# Reshaping a Three-Helix Minibinder Against an SMP-30/Gluconolactonase/LRE Family Protein

The target is an SMP-30/gluconolactonase/LRE family protein from Nocardiaceae; the binder is a minibinder of 74 residues.

Target sequence: MVPRSEGLTLSADGRAVYTDDLFTGQIIRVPLDSPDQWTVVATLPGALPGPDDLTASQDGALYVAAHLEGAVYRVDPDTGAACAIATGLSGGWTGPSSVRIGPHGEGWALYATAFDGTLRRQIPPARVDLAPARGH

Starting binder sequence: MSPEERRRVALRATGLSFDIIYIFEKGGKLKEEDRAEIRRKIALLKEAAEEAKDEEELRKHIEDLIANFERNLQ

Co-folded model of the target and the binder:
């Protein structure tokens, strides 16, 4: 049985997809050439993260909407580090369900949406390359 | 509570919460049967919060979810 997943994104190098398990908070890498050899690359640290959508930046980082927690995480799939970059969003029905990278000015920003139609924007620090991964 | 008990409560609260979210997600006006089902699941969430009364972070998170759902149920 496949984990209960609400999100899917292609890895920056195009060789795998990432998804999450909304029950365990695990972030999972599924190699496209050998999908049965999937691995857990990170576990979100919150008590009830309830991850939903996720997206990848060109530098390989993952950005995960923690729908139940009301947070957005940045995950390094190589180290397993998970850091909340937005917190205090309302969790639950109005929590962040979708996340994507989109243009802002001459660069990029992270946009998180909720099922009630709300939109939030977070502009990365200058040292962060938020350009979206190709093939998305 | 033991780590295993904490995990079981967290899994149940997660499932209940997404069951509620999926009812809301169907869009449009909720029928009374949908509202009754949401109320039934909120009651189960309240039981989960009581089970987690000694787990401050988990309990508070469940209570925050309950409040969010009740606000949006009207």
């Amino acid at each position: 049985m496949v984990p209960r997943s609400e999100g899917l994104t292609l890895s920056a190098d195009g060789r795998a997809v990432y998804t999450d398990d909304l029950f365990t908070g695990q972030i999972i890498r599924v190699p496209l050439d050998s999908p049965d050899q999937w691995t857990v690359v990170a576990t979100l640290p919150g008590a009830l993260p309830g991850p939903d959508d996720l997206t990848a930046s060109q530098d390989g980082a993952l950005y995960v909407a923690a729908h139940l927690e009301g947070a957005v995480y940045r995950v390094d799939p190589d180290t397993g580090a998970a850091c909340a970059i937005a917190t205090g969003l309302s969790g639950g029905w109005t929590g962040p369900s979708s996340v994507r990278i989109g243009p802002h000015g001459e660069g990029w920003a992270l946009y998180a949406t909720a099922f009630d139609g709300t939109l939030r924007r977070q502009i990365p620090p200058a040292r962060v390359d938020l350009a979206p991964a190709r093939g998305h | 509570m033991s780590p295993e008990e904490r995990r079981r409560v967290a899994l149940r609260a997660t499932g209940l919460s997404f069951d509620i979210i999926y009812i809301f997600e169907k869009g449009g006006k909720l029928k009374e049967e949908d509202r009754a089902e949401i109320r039934r699941k909120i009651a189960l969430l309240k039981e989960a919060a009581e089970e987690a009364k000694d787990e401050e972070e988990l309990r508070k998170h469940i209570e925050d979810l309950i409040a969010n759902f009740e606000r949006n149920l009207q």

Every structure and every binding outcome described here is a computed prediction, with no laboratory affinity measurement behind it.

## 1. Leucine in place of Glu25

The first candidate puts leucine in place of Glu25, on the binder's helix 1. The substitution is predicted to diminish binding greatly, so the starting design remains the running best. There, Glu25 lies against two aromatic residues of the target, Trp93 and Phe115. With leucine, the model no longer places the side chain reliably, so no new contacts can be read. Leucine removes the negative charge, and that loss may be part of the problem, even though the neighbors are aromatic.

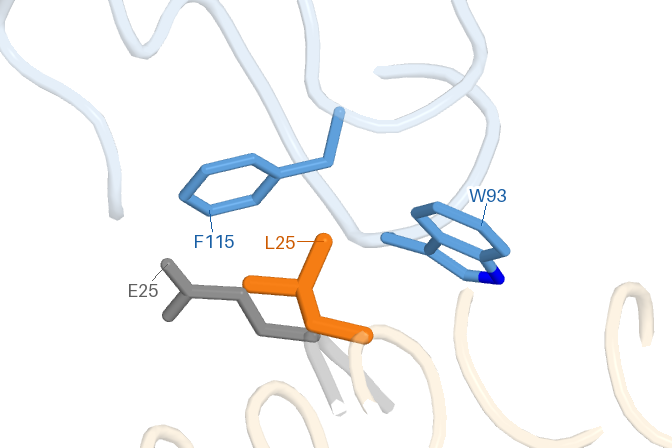
Leucine (orange) in place of the binder's Glu25 (gray), with target residues Trp93 and Phe115 in blue. In every panel, a dashed line is a polar contact in that particular model; the discussion ignores those that don't recur across predictions.

## 2. Aspartate in place of Glu25

The same helix 1 position now receives aspartate in place of Glu25. Predicted binding is essentially unchanged, and the substitution is not carried forward. Aspartate still rests against the target's Trp93 but no longer meets Phe115, as might be expected of a shorter side chain. Elsewhere, the side chain of the binder's His61 loses a hydrogen bond to the backbone of the target's Leu68. Since aspartate keeps the acidic group that leucine lacks, the two candidates together suggest that charge matters more here than the contact with Phe115.

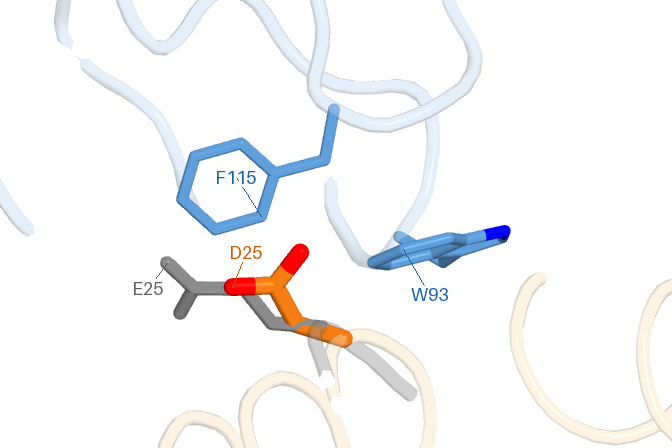
Aspartate in place of the binder's Glu25, shown with target residues Trp93 and Phe115.

## 3. Leucine in place of Glu25, with tyrosine in place of Leu65

This candidate combines leucine in place of Glu25 on helix 1 with tyrosine in place of Leu65 on helix 3. Together they are predicted to diminish binding severely, and the running best stands. Leu65 had only marginal contact with the target's Leu48 and Leu68, while Glu25 lay on Trp93 and Phe115. Neither new side chain is placed with confidence. Leucine at position 25 was already costly by itself, so this result says little about tyrosine at position 65.

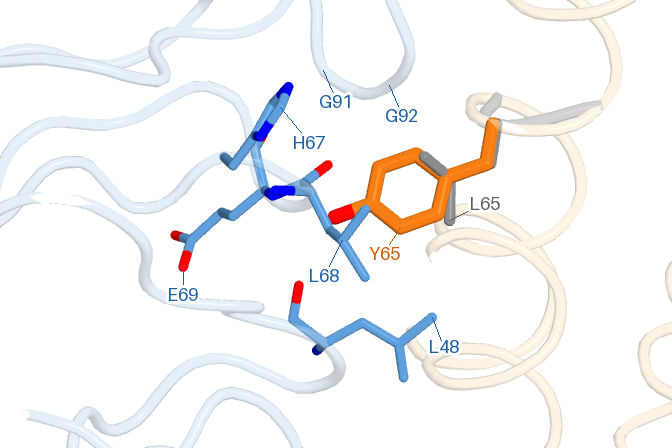
Tyrosine in place of the binder's Leu65, laid onto the earlier design's pose, near target residues Leu48, His67, Leu68, Glu69, Gly91 and Gly92.

## 4. Tyrosine in place of Leu11

Here tyrosine stands in place of Leu11, near the start of helix 1. The substitution is predicted to boost binding, and the candidate becomes the running best. Leu11 sat against the target's Phe23, and Tyr11 contacts the same residue, so the list of contacts alone does not account for the gain. A plausible reading is that an aromatic ring suits an aromatic partner better than leucine's aliphatic side chain does.

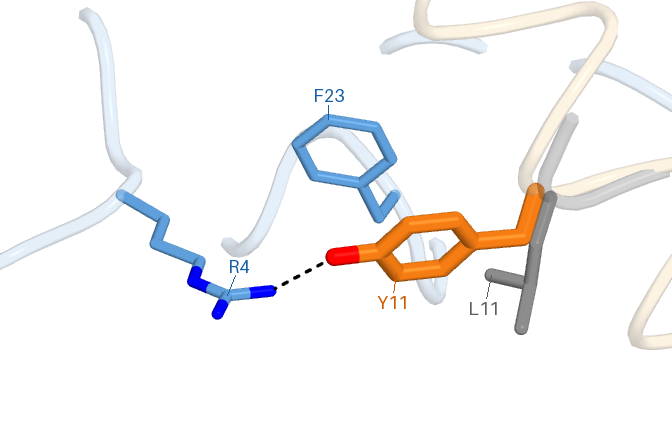
Tyrosine in place of the binder's Leu11, with target residues Arg4 and Phe23.

## 5. Tryptophan in place of Leu58

On helix 3, tryptophan is placed in place of Leu58. Binding is predicted to diminish, and the design with Tyr11 is retained. Leu58 nestles against two small-to-medium nonpolar residues of the target, Ala47 and Leu48. Tryptophan keeps the contact with Ala47 but loses the one with Leu48. Its bulk is probably too great for this spot, where leucine reaches both partners.

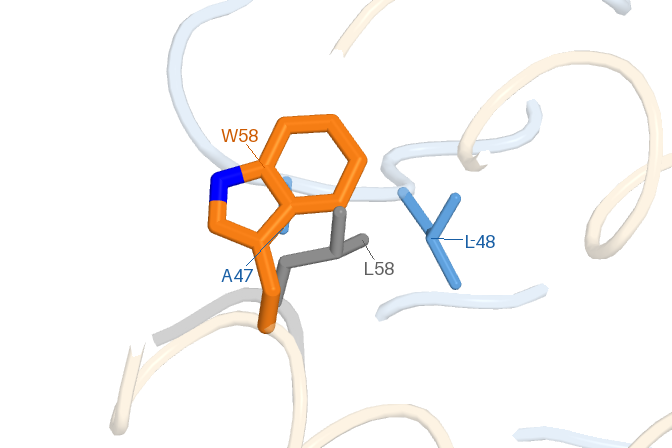
Tryptophan in place of the binder's Leu58, with target residues Ala47 and Leu48.

## 6. Tyrosine in place of Ile21

Tyrosine in place of Ile21, in the middle of helix 1, is predicted to diminish binding by a wide margin. The running best does not change. Ile21 touches four target residues: His67, Gly92, Trp93 and Phe115. The model gives tyrosine no dependable position among them. Tyrosine is both larger and more polar than isoleucine, and either property could make it a poor occupant of this crowded site.

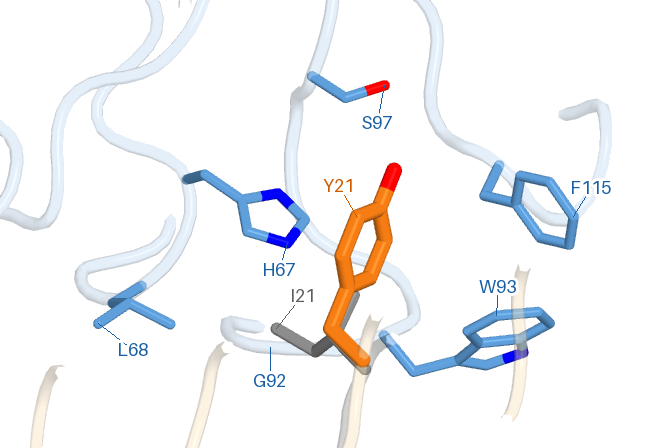
Tyrosine in place of the binder's Ile21, near target residues His67, Leu68, Gly92, Trp93, Ser97 and Phe115.

## 7. Alanine in place of Ile21

The next candidate tests the opposite extreme of size, with alanine in place of Ile21. It too is predicted to diminish binding strongly, and isoleucine stays. The contacts that isoleucine made with the target's His67, Gly92, Trp93 and Phe115 cannot be traced for alanine, whose placement is uncertain. Alanine is nonpolar but small, so it likely leaves much of isoleucine's contact surface unreplaced.

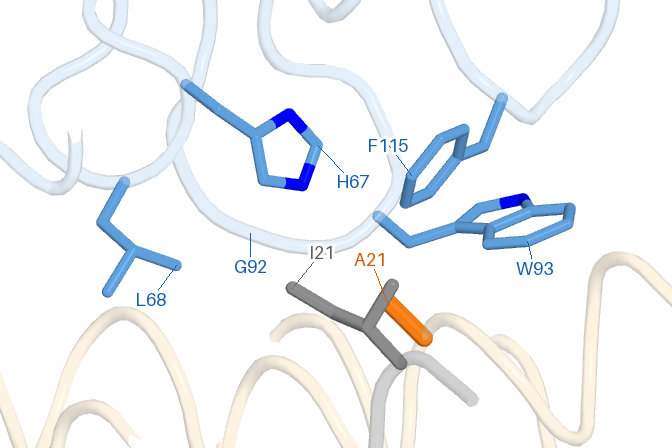
Alanine in place of the binder's Ile21, near target residues His67, Leu68, Gly92, Trp93 and Phe115.

## 8. Methionine in place of Ile21

Methionine in place of Ile21 keeps the side chain nonpolar and similar in size. Even so, the substitution is predicted to diminish binding, though less drastically than tyrosine or alanine, and it is not adopted. Methionine reaches all four of isoleucine's partners on the target: His67, Gly92, Trp93 and Phe115. The visible losses lie elsewhere on the binder. Phe18 leaves the target's Gly50, Glu25 leaves Phe115, and Asn68 gives up a hydrogen bond to Ser90. Methionine's more flexible chain may fit less well than isoleucine's branched one.

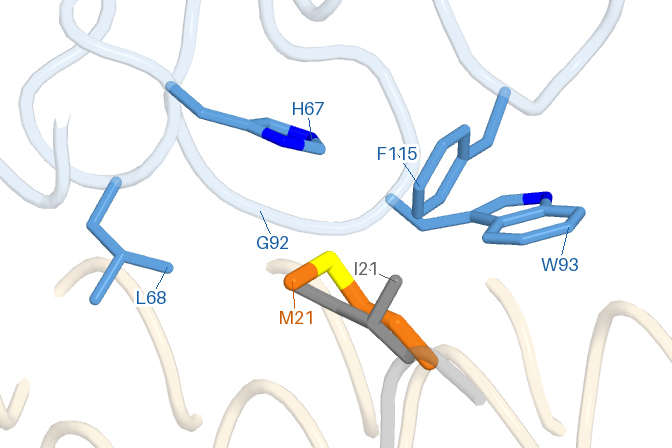
Methionine in place of the binder's Ile21, with target residues His67, Leu68, Gly92, Trp93 and Phe115.

## 9. Alanine in place of Phe18

Alanine in place of Phe18, also on helix 1, leaves predicted binding about where it was, and the running best is kept. This is surprising from the contacts alone. Phe18 lies against the target's Leu22, Gly50, His67 and Leu68, whereas alanine only grazes Val2 and Leu22. The contacts do not explain why so large a loss of surface goes unpunished.

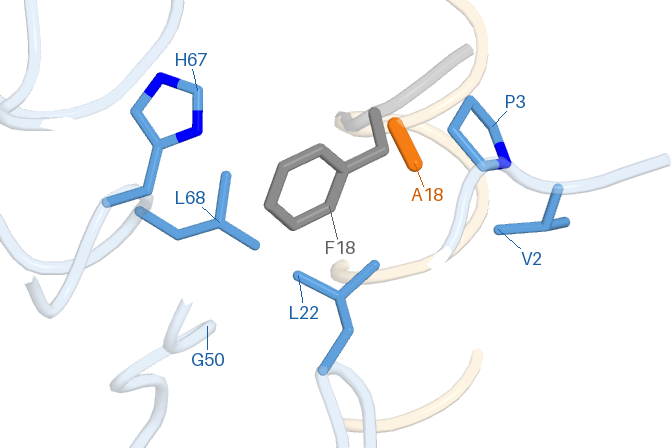
Alanine in place of the binder's Phe18, near target residues Val2, Pro3, Leu22, Gly50, His67 and Leu68.

## 10. Tryptophan in place of Phe18, with glutamine in place of His61

Two substitutions arrive together: tryptophan in place of Phe18 on helix 1, and glutamine in place of His61 on helix 3. The pair is predicted to boost binding greatly, and both are carried forward in the new running best. Trp18 keeps phenylalanine's contacts with the target's Leu22, Gly50, His67 and Leu68, and its side chain adds a hydrogen bond to the backbone of Leu22. Where His61 touched only Leu48, Gln61 touches Ala47 as well, and its side chain hydrogen-bonds to the backbone of Leu48. Both changes pair nonpolar contact with polar bonding, a likely source of the gain, but their shares cannot be separated.

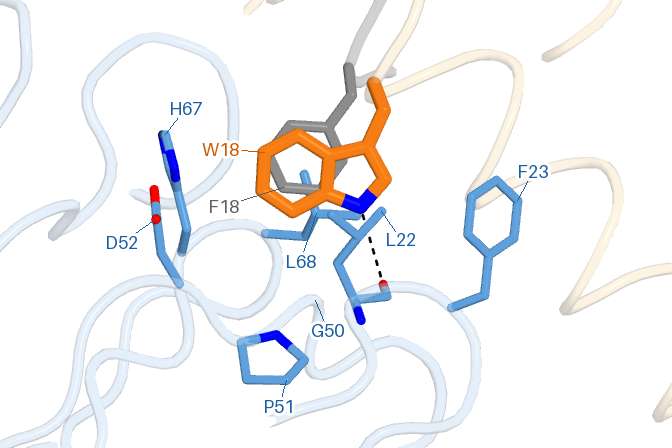
Tryptophan in place of the binder's Phe18, with target residues Leu22, Phe23, Gly50, Pro51, Asp52, His67 and Leu68.

## 11. Isoleucine in place of Thr14, with tyrosine in place of Glu57

This candidate carries isoleucine in place of Thr14 on helix 1 and tyrosine in place of Glu57 on helix 3. The combination is predicted to diminish binding heavily, so the running best keeps threonine and glutamate. Ile14 retains threonine's contacts with the target's Phe23 and Leu68 and adds Leu48. Tyr57 keeps Ala47 and gains Gly46. Meanwhile, the binder's Leu58 and Gln61 both lose contact with Ala47. Crowding around that small residue is one possible cause, but the two substitutions were not tested apart.

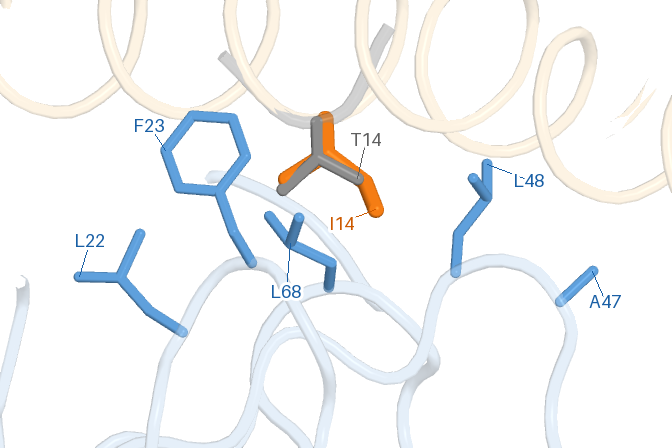
Isoleucine in place of the binder's Thr14, with target residues Leu22, Phe23, Ala47, Leu48 and Leu68.

## 12. Glutamine in place of Ala13, with glutamine in place of Glu57

Glutamine now replaces both Ala13 on helix 1 and Glu57 on helix 3. Predicted binding diminishes greatly, and neither change is kept. In the running best, Ala13 rests on the target's Leu48 and Glu57 on Ala47; neither glutamine has a trustworthy position. Placing a larger, polar side chain against Leu48 could be harmful, as could removing the charge at position 57. The joint test cannot say which matters.

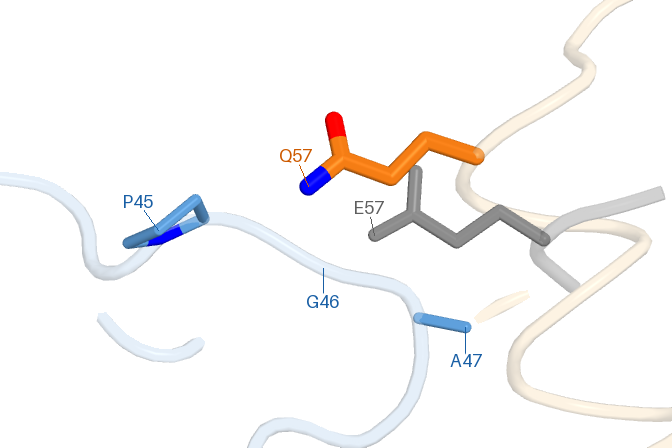
Glutamine in place of the binder's Glu57, near target residues Pro45, Gly46 and Ala47.

## 13. Isoleucine in place of Leu73

Near the end of helix 3, isoleucine in place of Leu73 has almost no predicted effect on binding, and leucine is retained. Neither side chain holds a steady contact with the target. An exchange of two nonpolar residues of equal size, away from the interface, would be expected to matter little.

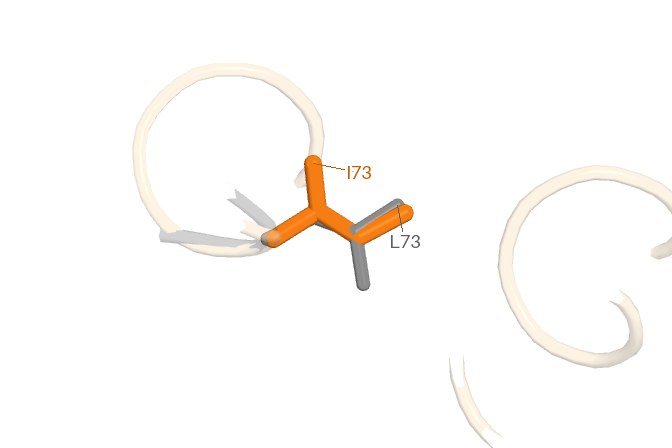
Isoleucine in place of the binder's Leu73, with no target residue close enough to be drawn.

## 14. Tryptophan in place of Phe69

Tryptophan in place of Phe69 on helix 3 is predicted to diminish binding sharply, leaving the running best intact. Phe69 sits on the target's Gly92 and Trp93; the larger tryptophan holds only Gly92. Some contacts appear elsewhere: Thr14 with Leu22, Trp18 with Glu6, and Leu65 with Gly91. Against these, Trp18 loses its hydrogen bond to the backbone of Leu22 and its contact with Gly50, and Ile21 leaves Gly92. The extra bulk probably disturbs an arrangement that phenylalanine fits.

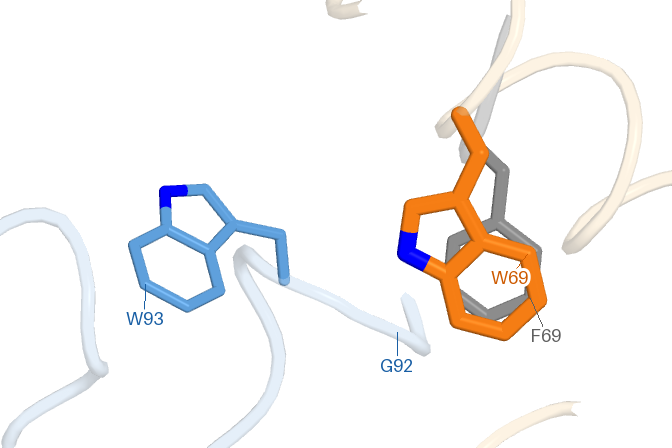
Tryptophan in place of the binder's Phe69, with target residues Gly92 and Trp93.

## 15. Threonine in place of Arg71

With threonine in place of Arg71, on helix 3, predicted binding stays about level, and arginine remains. Arg71 only skims the target's Ser90, and threonine makes no lasting contact. The binder's Asn68 also loses a hydrogen bond to Ser90. Arginine's long, charged side chain seems to contribute little here, in keeping with its slight contact.

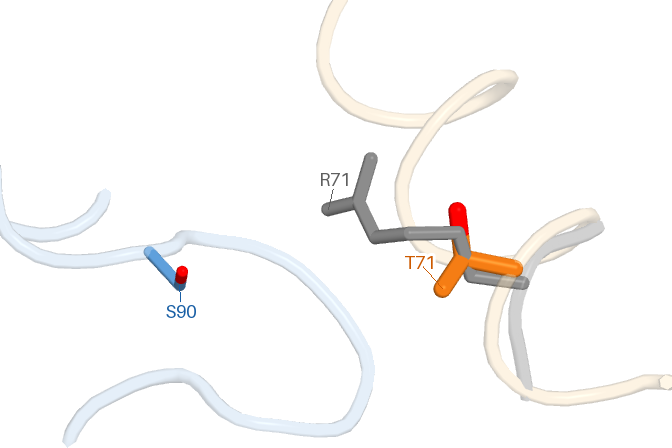
Threonine in place of the binder's Arg71, near target residue Ser90.

## 16. Valine in place of Phe24

Valine in place of Phe24, on helix 1, is predicted to boost binding, and it enters the running best. Phe24 lay on the target's Trp93; the smaller valine keeps that contact and adds Phe115. Around it, the binder's Leu30 and Ile38 come to rest on Trp93, while Trp18 gains Asp52. There are losses too: Ile21 and Glu25 leave Trp93, and Asn68 loses its hydrogen bond to Ser90. A smaller side chain may let more of the binder's nonpolar residues share Trp93.

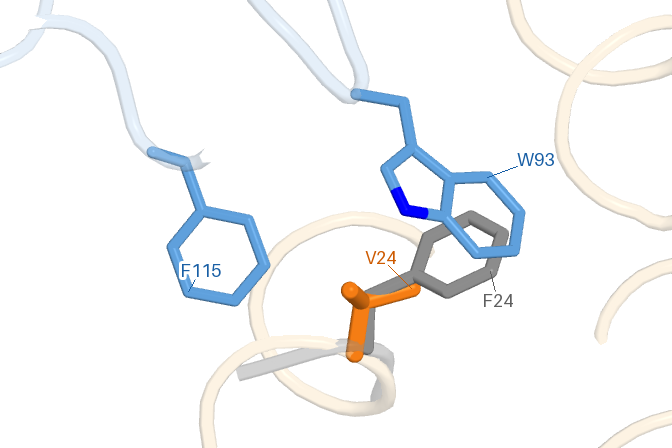
Valine in place of the binder's Phe24, with target residues Trp93 and Phe115.

## The final design

The last running best is the best design overall. It carries Tyr11, Trp18, Val24 and Gln61, and is predicted to bind far better than the starting design.

Final binder sequence: MSPEERRRVAYRATGLSWDIIYIVEKGGKLKEEDRAEIRRKIALLKEAAEEAKDEEELRKQIEDLIANFERNLQ

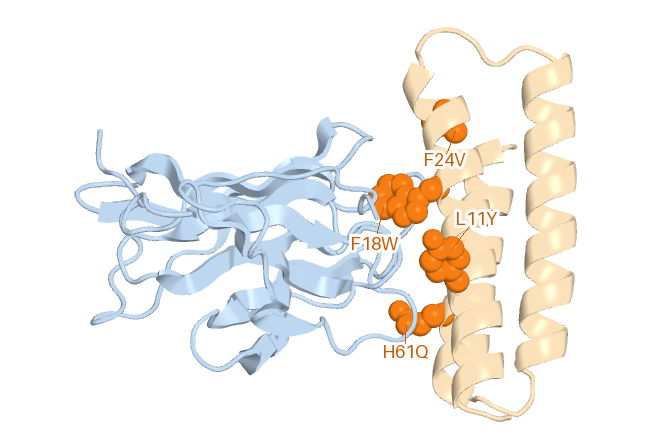
The whole final complex, with the target in pale blue, the binder in pale orange, and the side chains that differ from the start as orange spheres.

## What this target wants from a binder

The predictions favor a largely nonpolar face on helices 1 and 3, fitted closely to the target's loops and supplemented by a few hydrogen bonds. At position 11, they prefer tyrosine to leucine against the target's Phe23. Position 21 wants isoleucine: tyrosine, alanine and methionine all fare worse, so neither size nor nonpolar character alone is enough. Around the target's Trp93, valine at position 24 is favored over phenylalanine, while position 69 favors phenylalanine over tryptophan.

Near the target's Ala47 and Leu48, leucine at position 58 is preferred to tryptophan. Tryptophan at position 18 and glutamine at position 61 are favored as a pair, each joining nonpolar contact to a side-chain hydrogen bond with the target's backbone. Their separate worth is unknown, and alanine in place of the original Phe18 cost almost nothing.

At position 25, an acidic residue is the safer choice: aspartate is tolerated, leucine is not. Ala13, Thr14 and Glu57 are best left alone until their substitutions are tested singly. Positions 71 and 73 tolerated the one change tried at each. Above all, the predictions warn against assuming that a larger side chain, or a longer list of contacts, means a better binder.